# Supplementary Note: Sequential Mutation of a Nanobody Against a Rickettsia TfoX/Sxy Family Protein

The target was a TfoX/Sxy family protein from Rickettsia, possibly one domain of a longer chain. The binder was a nanobody, a single antibody domain that contacts its target mainly through three loops, CDR1 to CDR3.

Target sequence: MFGGYGIYKGGVMIGIIKSNELYFKSDLSTYEYFQSFGSEPFVYQSKGKLVTLSYWKVLSEIMEDQELLGKWFKLALNAAINSQKKK

Starting binder sequence: QVQLQESGGGLVQAGGSLRLSCAASGSGYRIVAMGWYRQAPGKEREFVATISSGGRTDYADSVKGRFTISRDNAKNTVYLQMNSLKPEDTAVYYCAVLVLSRYSDDYGLNYWGQGTQVTVSS

Predicted complex (target, then binder):
Amino acid sequence: MFGGYGIYKGGVMIGIIKSNELYFKSDLSTYEYFQSFGSEPFVYQSKGKLVTLSYWKVLSEIMEDQELLGKWFKLALNAAINSQKKK
Amino acid sequence: QVQLQESGGGLVQAGGSLRLSCAASGSGYRIVAMGWYRQAPGKEREFVATISSGGRTDYADSVKGRFTISRDNAKNTVYLQMNSLKPEDTAVYYCAVLVLSRYSDDYGLNYWGQGTQVTVSS
């Protein structure tokens, strides 16, 4: 376990919190959009290697902008739902 | 893919310092984290330090306060400054690089250097 907390909407994990930082779920269709703001994915080490999760940091300027935050949330929810369908 | 070139290992007396470098090159990849692991004979590979592309760092407890990881994003180069070295730090040090997979949203790919020997004499 990465030592953080999951955030759920409707039973679907849409984000994580680690060390007072919020990360939102991404997928192959959305990560470049998050990256364009200078965000980065969550990374931790486990079992002798580096691991990334498809969750990208919600930057302070996003947290402070209701329109952007709403868009990031919607993208995260859609990515999380689509990830469940792949299983 | 990703090519890694490590340097800076060697023999040093206890209490001394070394600085390791690892440059990543290649095309068609995005690096999201770089780090260092080490392996002493007869032991499992051990985490040392990691730095994300945004500058977040993490360290193994055994090296906190003595080792500092840093990164030059323009050069895709990670550094490990090792101070106050102890014989217990003797190991082969491996550079690790994590890149995004273009085929899955659930994992990245790890690349490893060939290792550089650090030997700390008492």

Both chains were numbered sequentially as shown, so binder positions do not follow antibody numbering schemes. All structures and all changes in binding described here were computed; none was measured.

The site combined a strand surface (including Val43, Tyr44, Gln45, Lys49, Leu50, Val51, Thr52 and Trp56), a helix bearing Tyr31, Glu32 and Gln35, and loops containing Asp27, Leu28, Glu40 and Pro41. It therefore offered nonpolar and aromatic patches beside acidic residues. In the starting model, binder CDR3 residues Leu98 and Leu100 covered much of the nonpolar surface, CDR2 serines bonded to target Glu40, and framework residues Tyr37, Arg45, Phe47 and Trp112 held the edge around Gln45 to Leu50.

Each trial was compared with the reference, the best-ranked design at that point. The starting design was the first reference.

## 1. Ser52Thr

Following Ser52Thr, binding to the target was predicted to be essentially unaltered, and the reference was retained. Ser52, in CDR2, had hydrogen-bonded to target Glu40. Thr52 made only marginal contact with Glu40 and Val43, and the backbone hydrogen bond from neighboring Ser53 to Glu40 also disappeared. In partial exchange, binder Thr50 came to rest against target Leu50. The small gain in nonpolar contact may have offset the lost polar contacts.

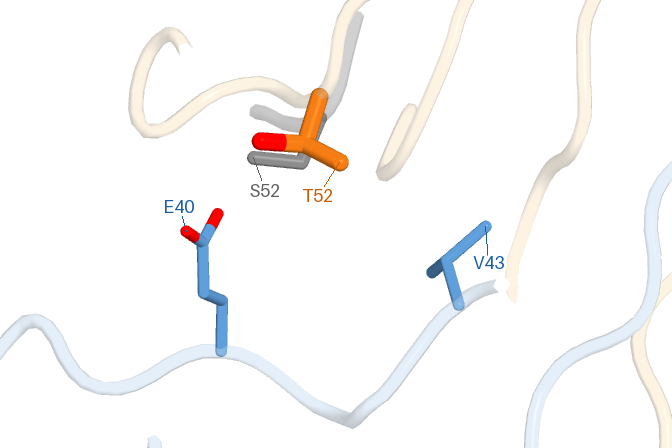
Close-up of Ser52Thr, with the old side chain in gray, the new one in orange, and target residues Glu40 and Val43 in blue. The close-ups each come from a single predicted structure, whose polar contacts are dashed; a bond that most other predictions lack is treated as absent in the text.

## 2. Leu98Ile and Asp105Pro

The Leu98Ile and Asp105Pro variant's engagement with the target was predicted to intensify, and the double mutant became the reference. Both positions lie in CDR3. Ile98 kept the contacts of Leu98 with target Val43, Leu50, Val51 and Thr52. Asp105 had sat against Asp27, Leu28 and Ser54, whereas Pro105 lay against Tyr31. Elsewhere, binder Val32 reached Val43, and Arg56 gained Phe42 and a side-chain hydrogen bond to the backbone of Val43, while Ser53 lost its backbone bond to Glu40. Replacing a charged residue near Asp27 with a nonpolar one may have helped, but the two mutations were not separated.

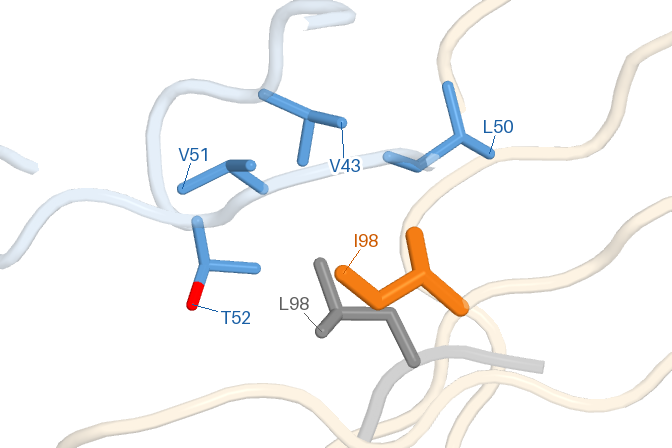
Close-up of Leu98Ile with target residues Val43, Leu50, Val51 and Thr52.

## 3. Arg30Trp and Ile31Gly

Consider Arg30Trp and Ile31Gly, a CDR1 pair that was predicted to worsen binding; the reference stood. Arg30 had formed a salt bridge with target Glu40, hydrogen-bonded to the backbone of Ser39, and lain against Gln35. Trp30 kept only the contact with Gln35. Ile31 had grazed Glu40, and Gly31 had no lasting contact. Binder Ile98 also lost Val43. A likely contributor was the loss of positive charge opposite Glu40, although the glycine may have contributed too.

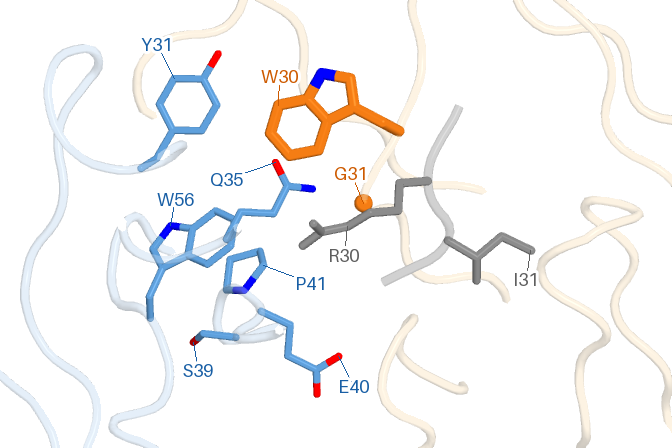
Close-up of Arg30Trp and Ile31Gly with target residues Tyr31, Gln35, Ser39, Glu40, Pro41 and Trp56.

## 4. Ala33Leu and Arg102Glu

Following Ala33Leu and Arg102Glu, binding to the target was predicted to be strongly reduced, and the reference was kept. Ala33, in CDR1, had rested against target Val43; Arg102, in CDR3, had held no lasting contact. The variant's placement was too uncertain for new contacts to be read. Leucine is considerably bulkier than alanine and may not have fitted beside Val43, but the charge reversal at position 102 could equally have mattered.

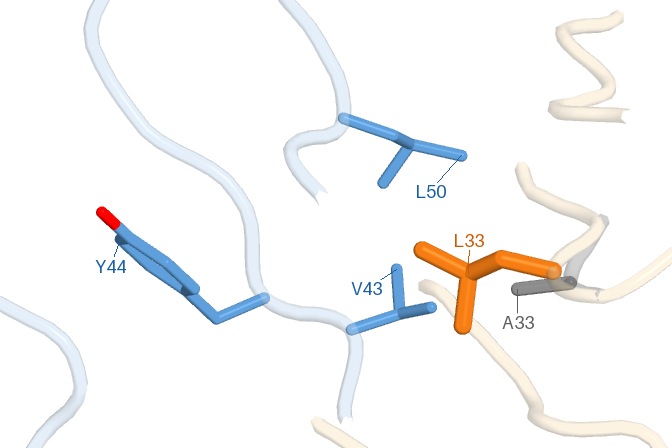
Close-up of Ala33Leu, with the variant laid onto the earlier design's pose, and target residues Val43, Tyr44 and Leu50.

## 5. Asp106Leu

The Asp106Leu variant's engagement with the target was predicted to intensify, and it became the reference. Asp106, in CDR3, had touched only target Leu28. Leu106 lay against Asp27, Leu28 and Tyr31. With a single mutation, the predicted gain could be assigned to this position. The probable reason is that a nonpolar side chain suited Leu28 and Tyr31 better than a charged one.

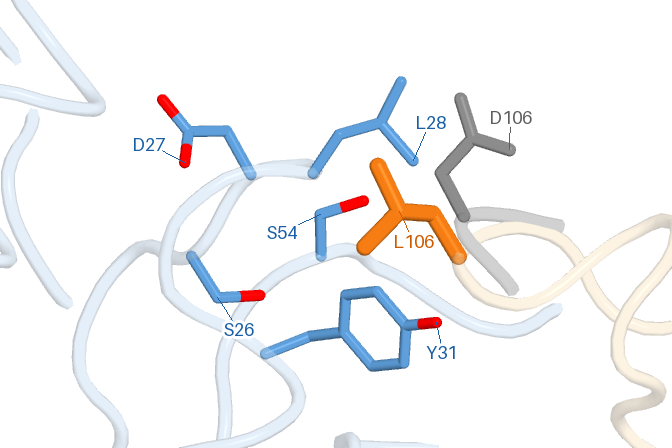
Close-up of Asp106Leu with target residues Ser26, Asp27, Leu28, Tyr31 and Ser54.

## 6. Arg30Lys, Gly54Pro, Ala96Ser and Gly108Arg

Consider the combination of Arg30Lys, Gly54Pro, Ala96Ser and Gly108Arg, which was predicted to worsen binding greatly; the reference remained in place. In that reference, Arg30 had hydrogen-bonded to the backbone of target Ser39 and lain against Glu40, and the backbone of Gly108 in CDR3 had bonded to Thr52. Gly54 in CDR2 and Ala96 in CDR3 had made slight contacts with Glu40 and Leu50, respectively. No trustworthy arrangement emerged for the variant. The large arginine in place of Gly108 may have crowded the interface, but four simultaneous mutations leave the cause unresolved.

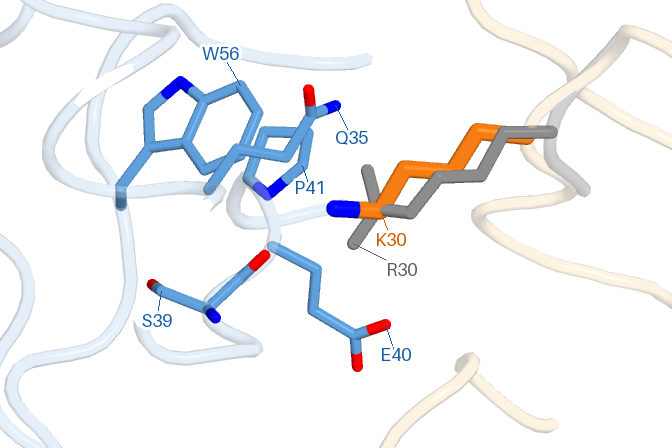
Close-up of Arg30Lys, with the variant laid onto the earlier design's pose, and target residues Gln35, Ser39, Glu40, Pro41 and Trp56.

## 7. Arg30His and Val32Trp

Following Arg30His and Val32Trp, binding to the target was predicted to be strongly reduced, and the reference was unchanged. Both positions belong to CDR1. Arg30 had engaged the backbone of target Ser39 and the side chain of Glu40, while Val32 had rested against Pro41. The model gave no reliable position for either replacement. Tryptophan is far larger than valine and may have been too bulky near Pro41, though the histidine could have contributed.

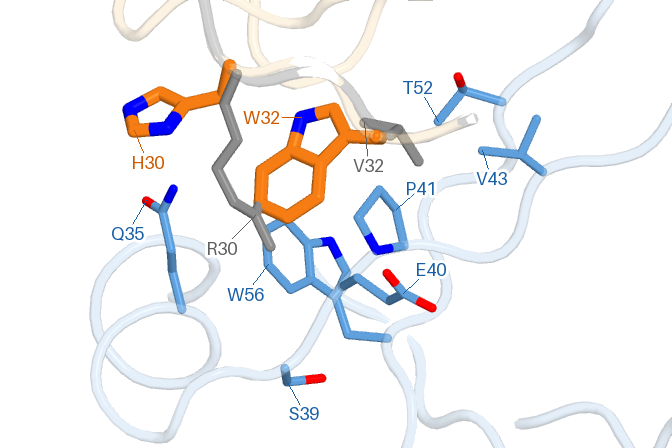
Close-up of Val32Trp and Arg30His with target residues Gln35, Ser39, Glu40, Pro41, Val43, Thr52 and Trp56.

## 8. Leu100Glu and Asn110Tyr

The Leu100Glu and Asn110Tyr variant's engagement with the target was predicted to fade markedly, so the reference was retained. Leu100, in CDR3, had lain against target Pro41 and Trp56. Asn110, at the far end of the same loop, had used its side chain to hydrogen-bond to the backbone of Leu50. The new contacts could not be determined with confidence. A charged glutamate was probably a poor match for the nonpolar surface of Pro41 and Trp56, but the share due to Asn110Tyr is unknown.

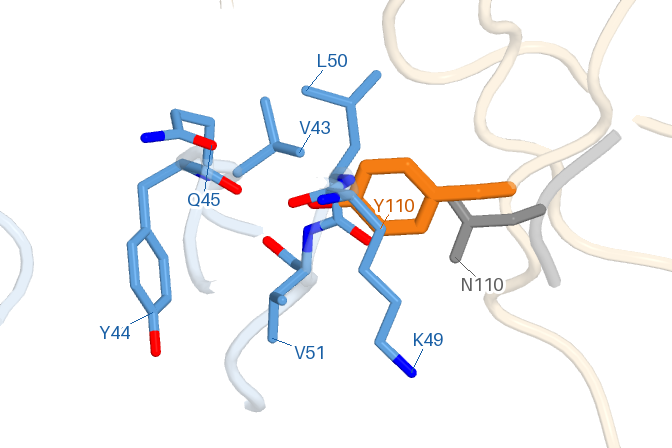
Close-up of Asn110Tyr, with the variant laid onto the earlier design's pose, and target residues Val43, Tyr44, Gln45, Lys49, Leu50 and Val51.

## 9. Ser53Leu

Consider Ser53Leu, which was predicted to leave binding nearly unchanged; the reference was not replaced. Ser53, in CDR2, had hydrogen-bonded to target Glu40 through its side chain. Leucine cannot do so, but the backbone at position 53 bonded to Glu40 instead, and binder Arg56 gained a salt bridge with Glu21. These replacements may have balanced the lost bond.

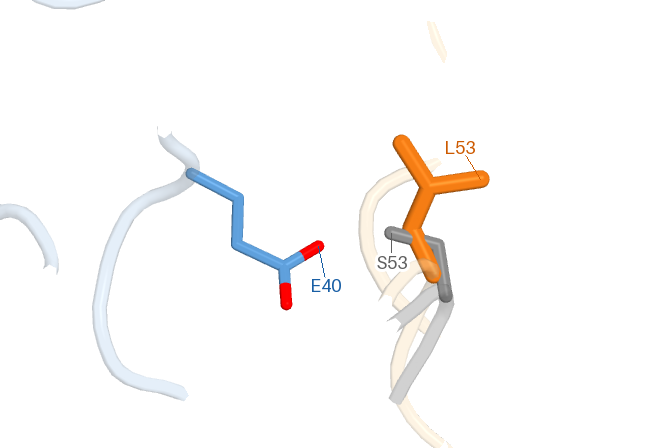
Close-up of Ser53Leu with target residue Glu40.

## 10. Arg30Tyr and Gly108Arg

Following Arg30Tyr and Gly108Arg, binding to the target was predicted to be strongly reduced, and the reference was kept. The mutations put at risk the contacts of Arg30 with target Ser39 and Glu40, and the backbone hydrogen bond of Gly108 to Thr52. The variant had no well-defined pose, so the fate of these contacts is uncertain. Tyrosine lacks the positive charge that suits Glu40, which may explain part of the result, but Gly108Arg was present as well.

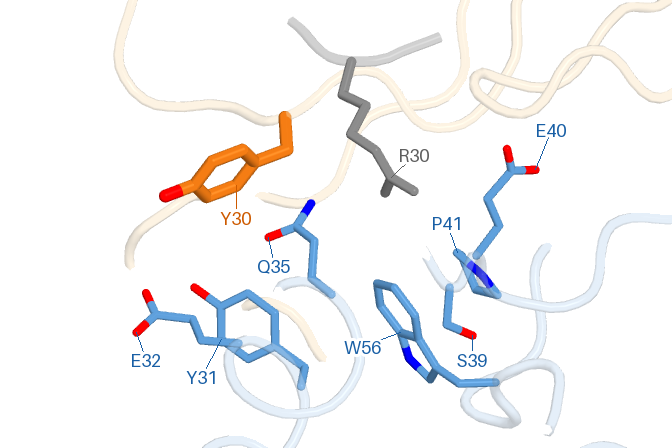
Close-up of Arg30Tyr with target residues Tyr31, Glu32, Gln35, Ser39, Glu40, Pro41 and Trp56.

## 11. Val32Ile, Thr50Leu, Leu100Ile and Tyr103Arg

The Val32Ile, Thr50Leu, Leu100Ile and Tyr103Arg variant's engagement with the target was predicted to intensify, and the quadruple mutant became the reference. In CDR1, Val32 had touched only target Pro41, whereas Ile32 reached Glu40, Pro41, Val43 and Thr52. In CDR2, binder Leu50 lay against target Tyr44 and Leu50, where Thr50 had made slight contact with Leu50 alone. In CDR3, Ile100 kept Pro41 and Trp56, and position 103 had no lasting contact before or after. Arg30 gained a side-chain hydrogen bond to the backbone of Gly38. Added nonpolar contact at positions 32 and 50 is a plausible reason, but the individual effects were not isolated.

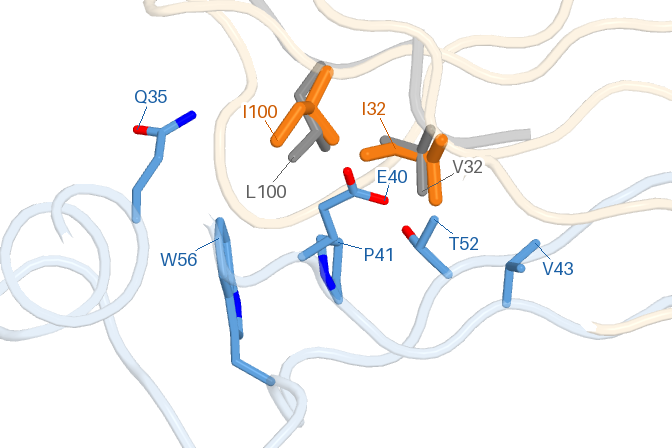
Close-up of Val32Ile and Leu100Ile with target residues Gln35, Glu40, Pro41, Val43, Thr52 and Trp56.

## 12. Ile100Lys and Pro105His

Consider Ile100Lys and Pro105His, a CDR3 pair that was predicted to worsen binding; the reference stood. Ile100 had covered target Pro41 and Trp56, but Lys100 only grazed Gln35. His105 kept the contact of Pro105 with Leu28 and lost Tyr31. Binder Tyr107 newly touched Tyr31 and Trp56, while Arg30 lost its bonds to the backbone of Gly38 and Ser39 and its packing against Glu40. A charged lysine probably suited the nonpolar Pro41 and Trp56 surface poorly, though the histidine may also have had an effect.

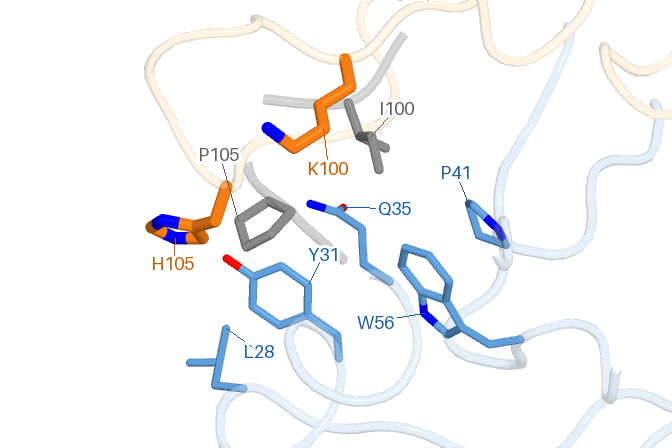
Close-up of Ile100Lys and Pro105His with target residues Leu28, Tyr31, Gln35, Pro41 and Trp56.

## 13. Ile32Phe

Following Ile32Phe, binding to the target was predicted to be strongly reduced, and the reference was retained. Phe32 kept the CDR1 contacts with target Glu40 and Pro41 but lost Val43 and Thr52. Binder Ile98 gained Val43, while Arg30 lost its bonds to the backbone of Gly38 and Ser39 and its packing against Glu40. The larger aromatic ring may have fitted this spot less well than isoleucine.

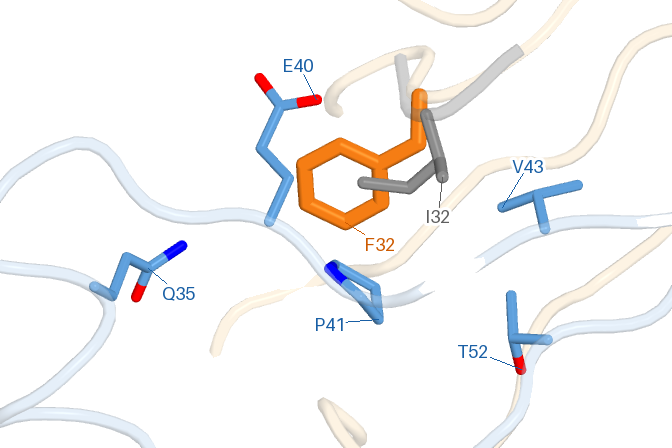
Close-up of Ile32Phe with target residues Gln35, Glu40, Pro41, Val43 and Thr52.

## 14. Arg30Glu and Ala33Phe

The Arg30Glu and Ala33Phe variant's engagement with the target was predicted to fade markedly, and the reference was unchanged. Arg30 had formed a salt bridge with target Glu40 and bonded to the backbone of Gly38 and Ser39; Ala33 had rested against Val43. The variant could not be placed dependably. Glutamate at position 30 would probably be repelled by Glu40, but the much bulkier Phe33 could also have been responsible.

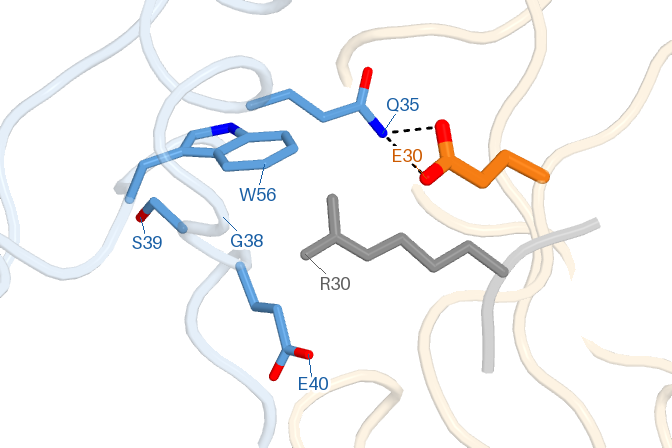
Close-up of Arg30Glu with target residues Gln35, Gly38, Ser39, Glu40 and Trp56.

## 15. Ile31Val

Consider Ile31Val, which was predicted to leave binding nearly unchanged; the reference was kept. Ile31, in CDR1, had only grazed target Glu40, and Val31 had no lasting contact. Neighboring Ile32 also lost Glu40. The similar outcome is consistent with the small part played by this side chain.

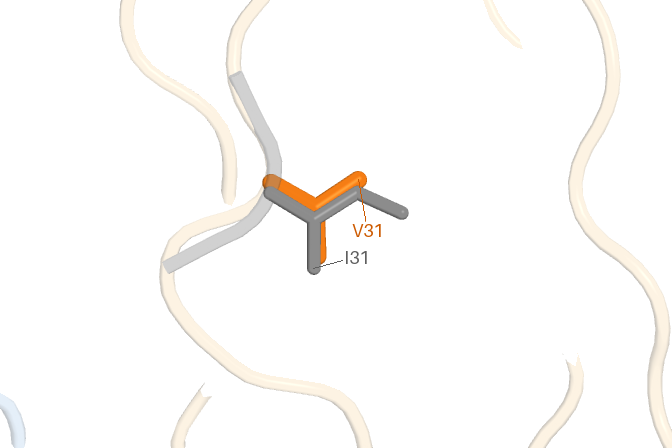
Close-up of Ile31Val, with no target residue close enough to be drawn.

## 16. Met34Pro

Following Met34Pro, binding to the target was predicted to be strongly reduced, and the reference was not replaced. Met34, in CDR1, had made only slight contact with target Leu50, and Pro34 made none that lasted. The larger changes lay elsewhere: binder Tyr37 lost its hydrogen bonds to Gln45 and the backbone of Lys49, and Ile32 lost Thr52. Ile98 gained Val43, and the backbone of Tyr107 gained a bond to Thr52. Proline restricts the backbone, which may have disturbed the surrounding structure.

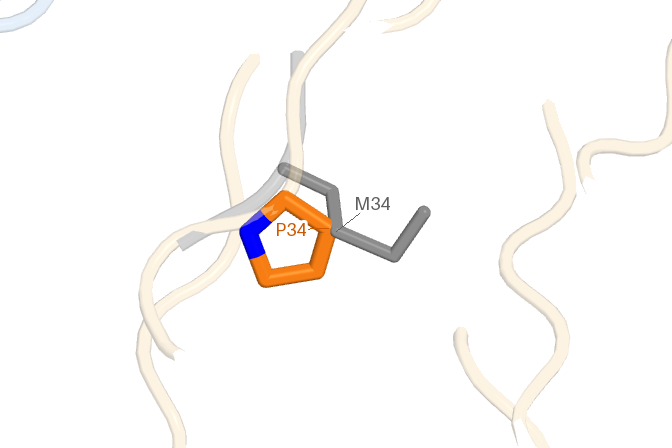
Close-up of Met34Pro, with no target residue close enough to be drawn.

## Final design

The overall best design was the reference established by the Val32Ile, Thr50Leu, Leu100Ile and Tyr103Arg trial, which also carried Leu98Ile, Asp105Pro and Asp106Leu. Its predicted binding was far better than that of the starting design, with moderate confidence in the modeled interface.

Final binder sequence: QVQLQESGGGLVQAGGSLRLSCAASGSGYRIIAMGWYRQAPGKEREFVALISSGGRTDYADSVKGRFTISRDNAKNTVYLQMNSLKPEDTAVYYCAVIVISRRSPLYGLNYWGQGTQVTVSS

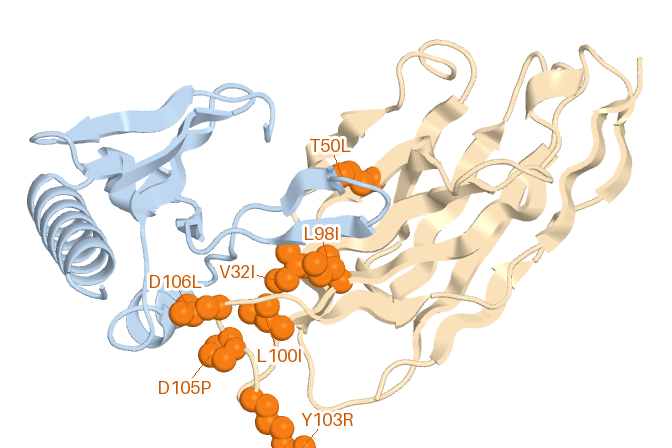
The whole final complex, with the target in pale blue, the binder in pale orange, and the side chains that differ from the start as orange spheres.

## What this target wants from a binder

The predictions favor nonpolar side chains of moderate size over the target's nonpolar surface. Position 106 gives the clearest case, since leucine alone improved on aspartate beside Leu28 and Tyr31. Isoleucine at 32 and 100, leucine at 50, and proline at 105 belonged to improved combinations, so their separate values remain uncertain. Isoleucine at 98 preserved the contacts of leucine. Charged residues at 100 are best avoided, although both were tested alongside other mutations.

Near Glu40, the predictions favor arginine at position 30. Lysine, histidine, tyrosine, tryptophan and glutamate all accompanied losses, but never alone. Serines 52 and 53 appear more tolerant, since one replacement at each left predicted binding nearly unchanged.

Space appears limited in CDR1. Phenylalanine at 32 was unfavorable by itself, and the combinations containing Trp32, Leu33 or Phe33 also fared badly. The predictions favor keeping alanine at 33 and avoiding proline at 34, while position 31 accepted valine.

Retaining Gly108 and Asn110 is also favored, with the caveat that their replacements were tested only in combinations. Both bonded to the target's central strands in the final model, where Arg102 also formed a salt bridge with Glu32. Framework residues Tyr37, Arg45, Phe47 and Trp112 were never mutated, and their modeled contacts around Gln45 to Leu50 are a sensible feature to preserve.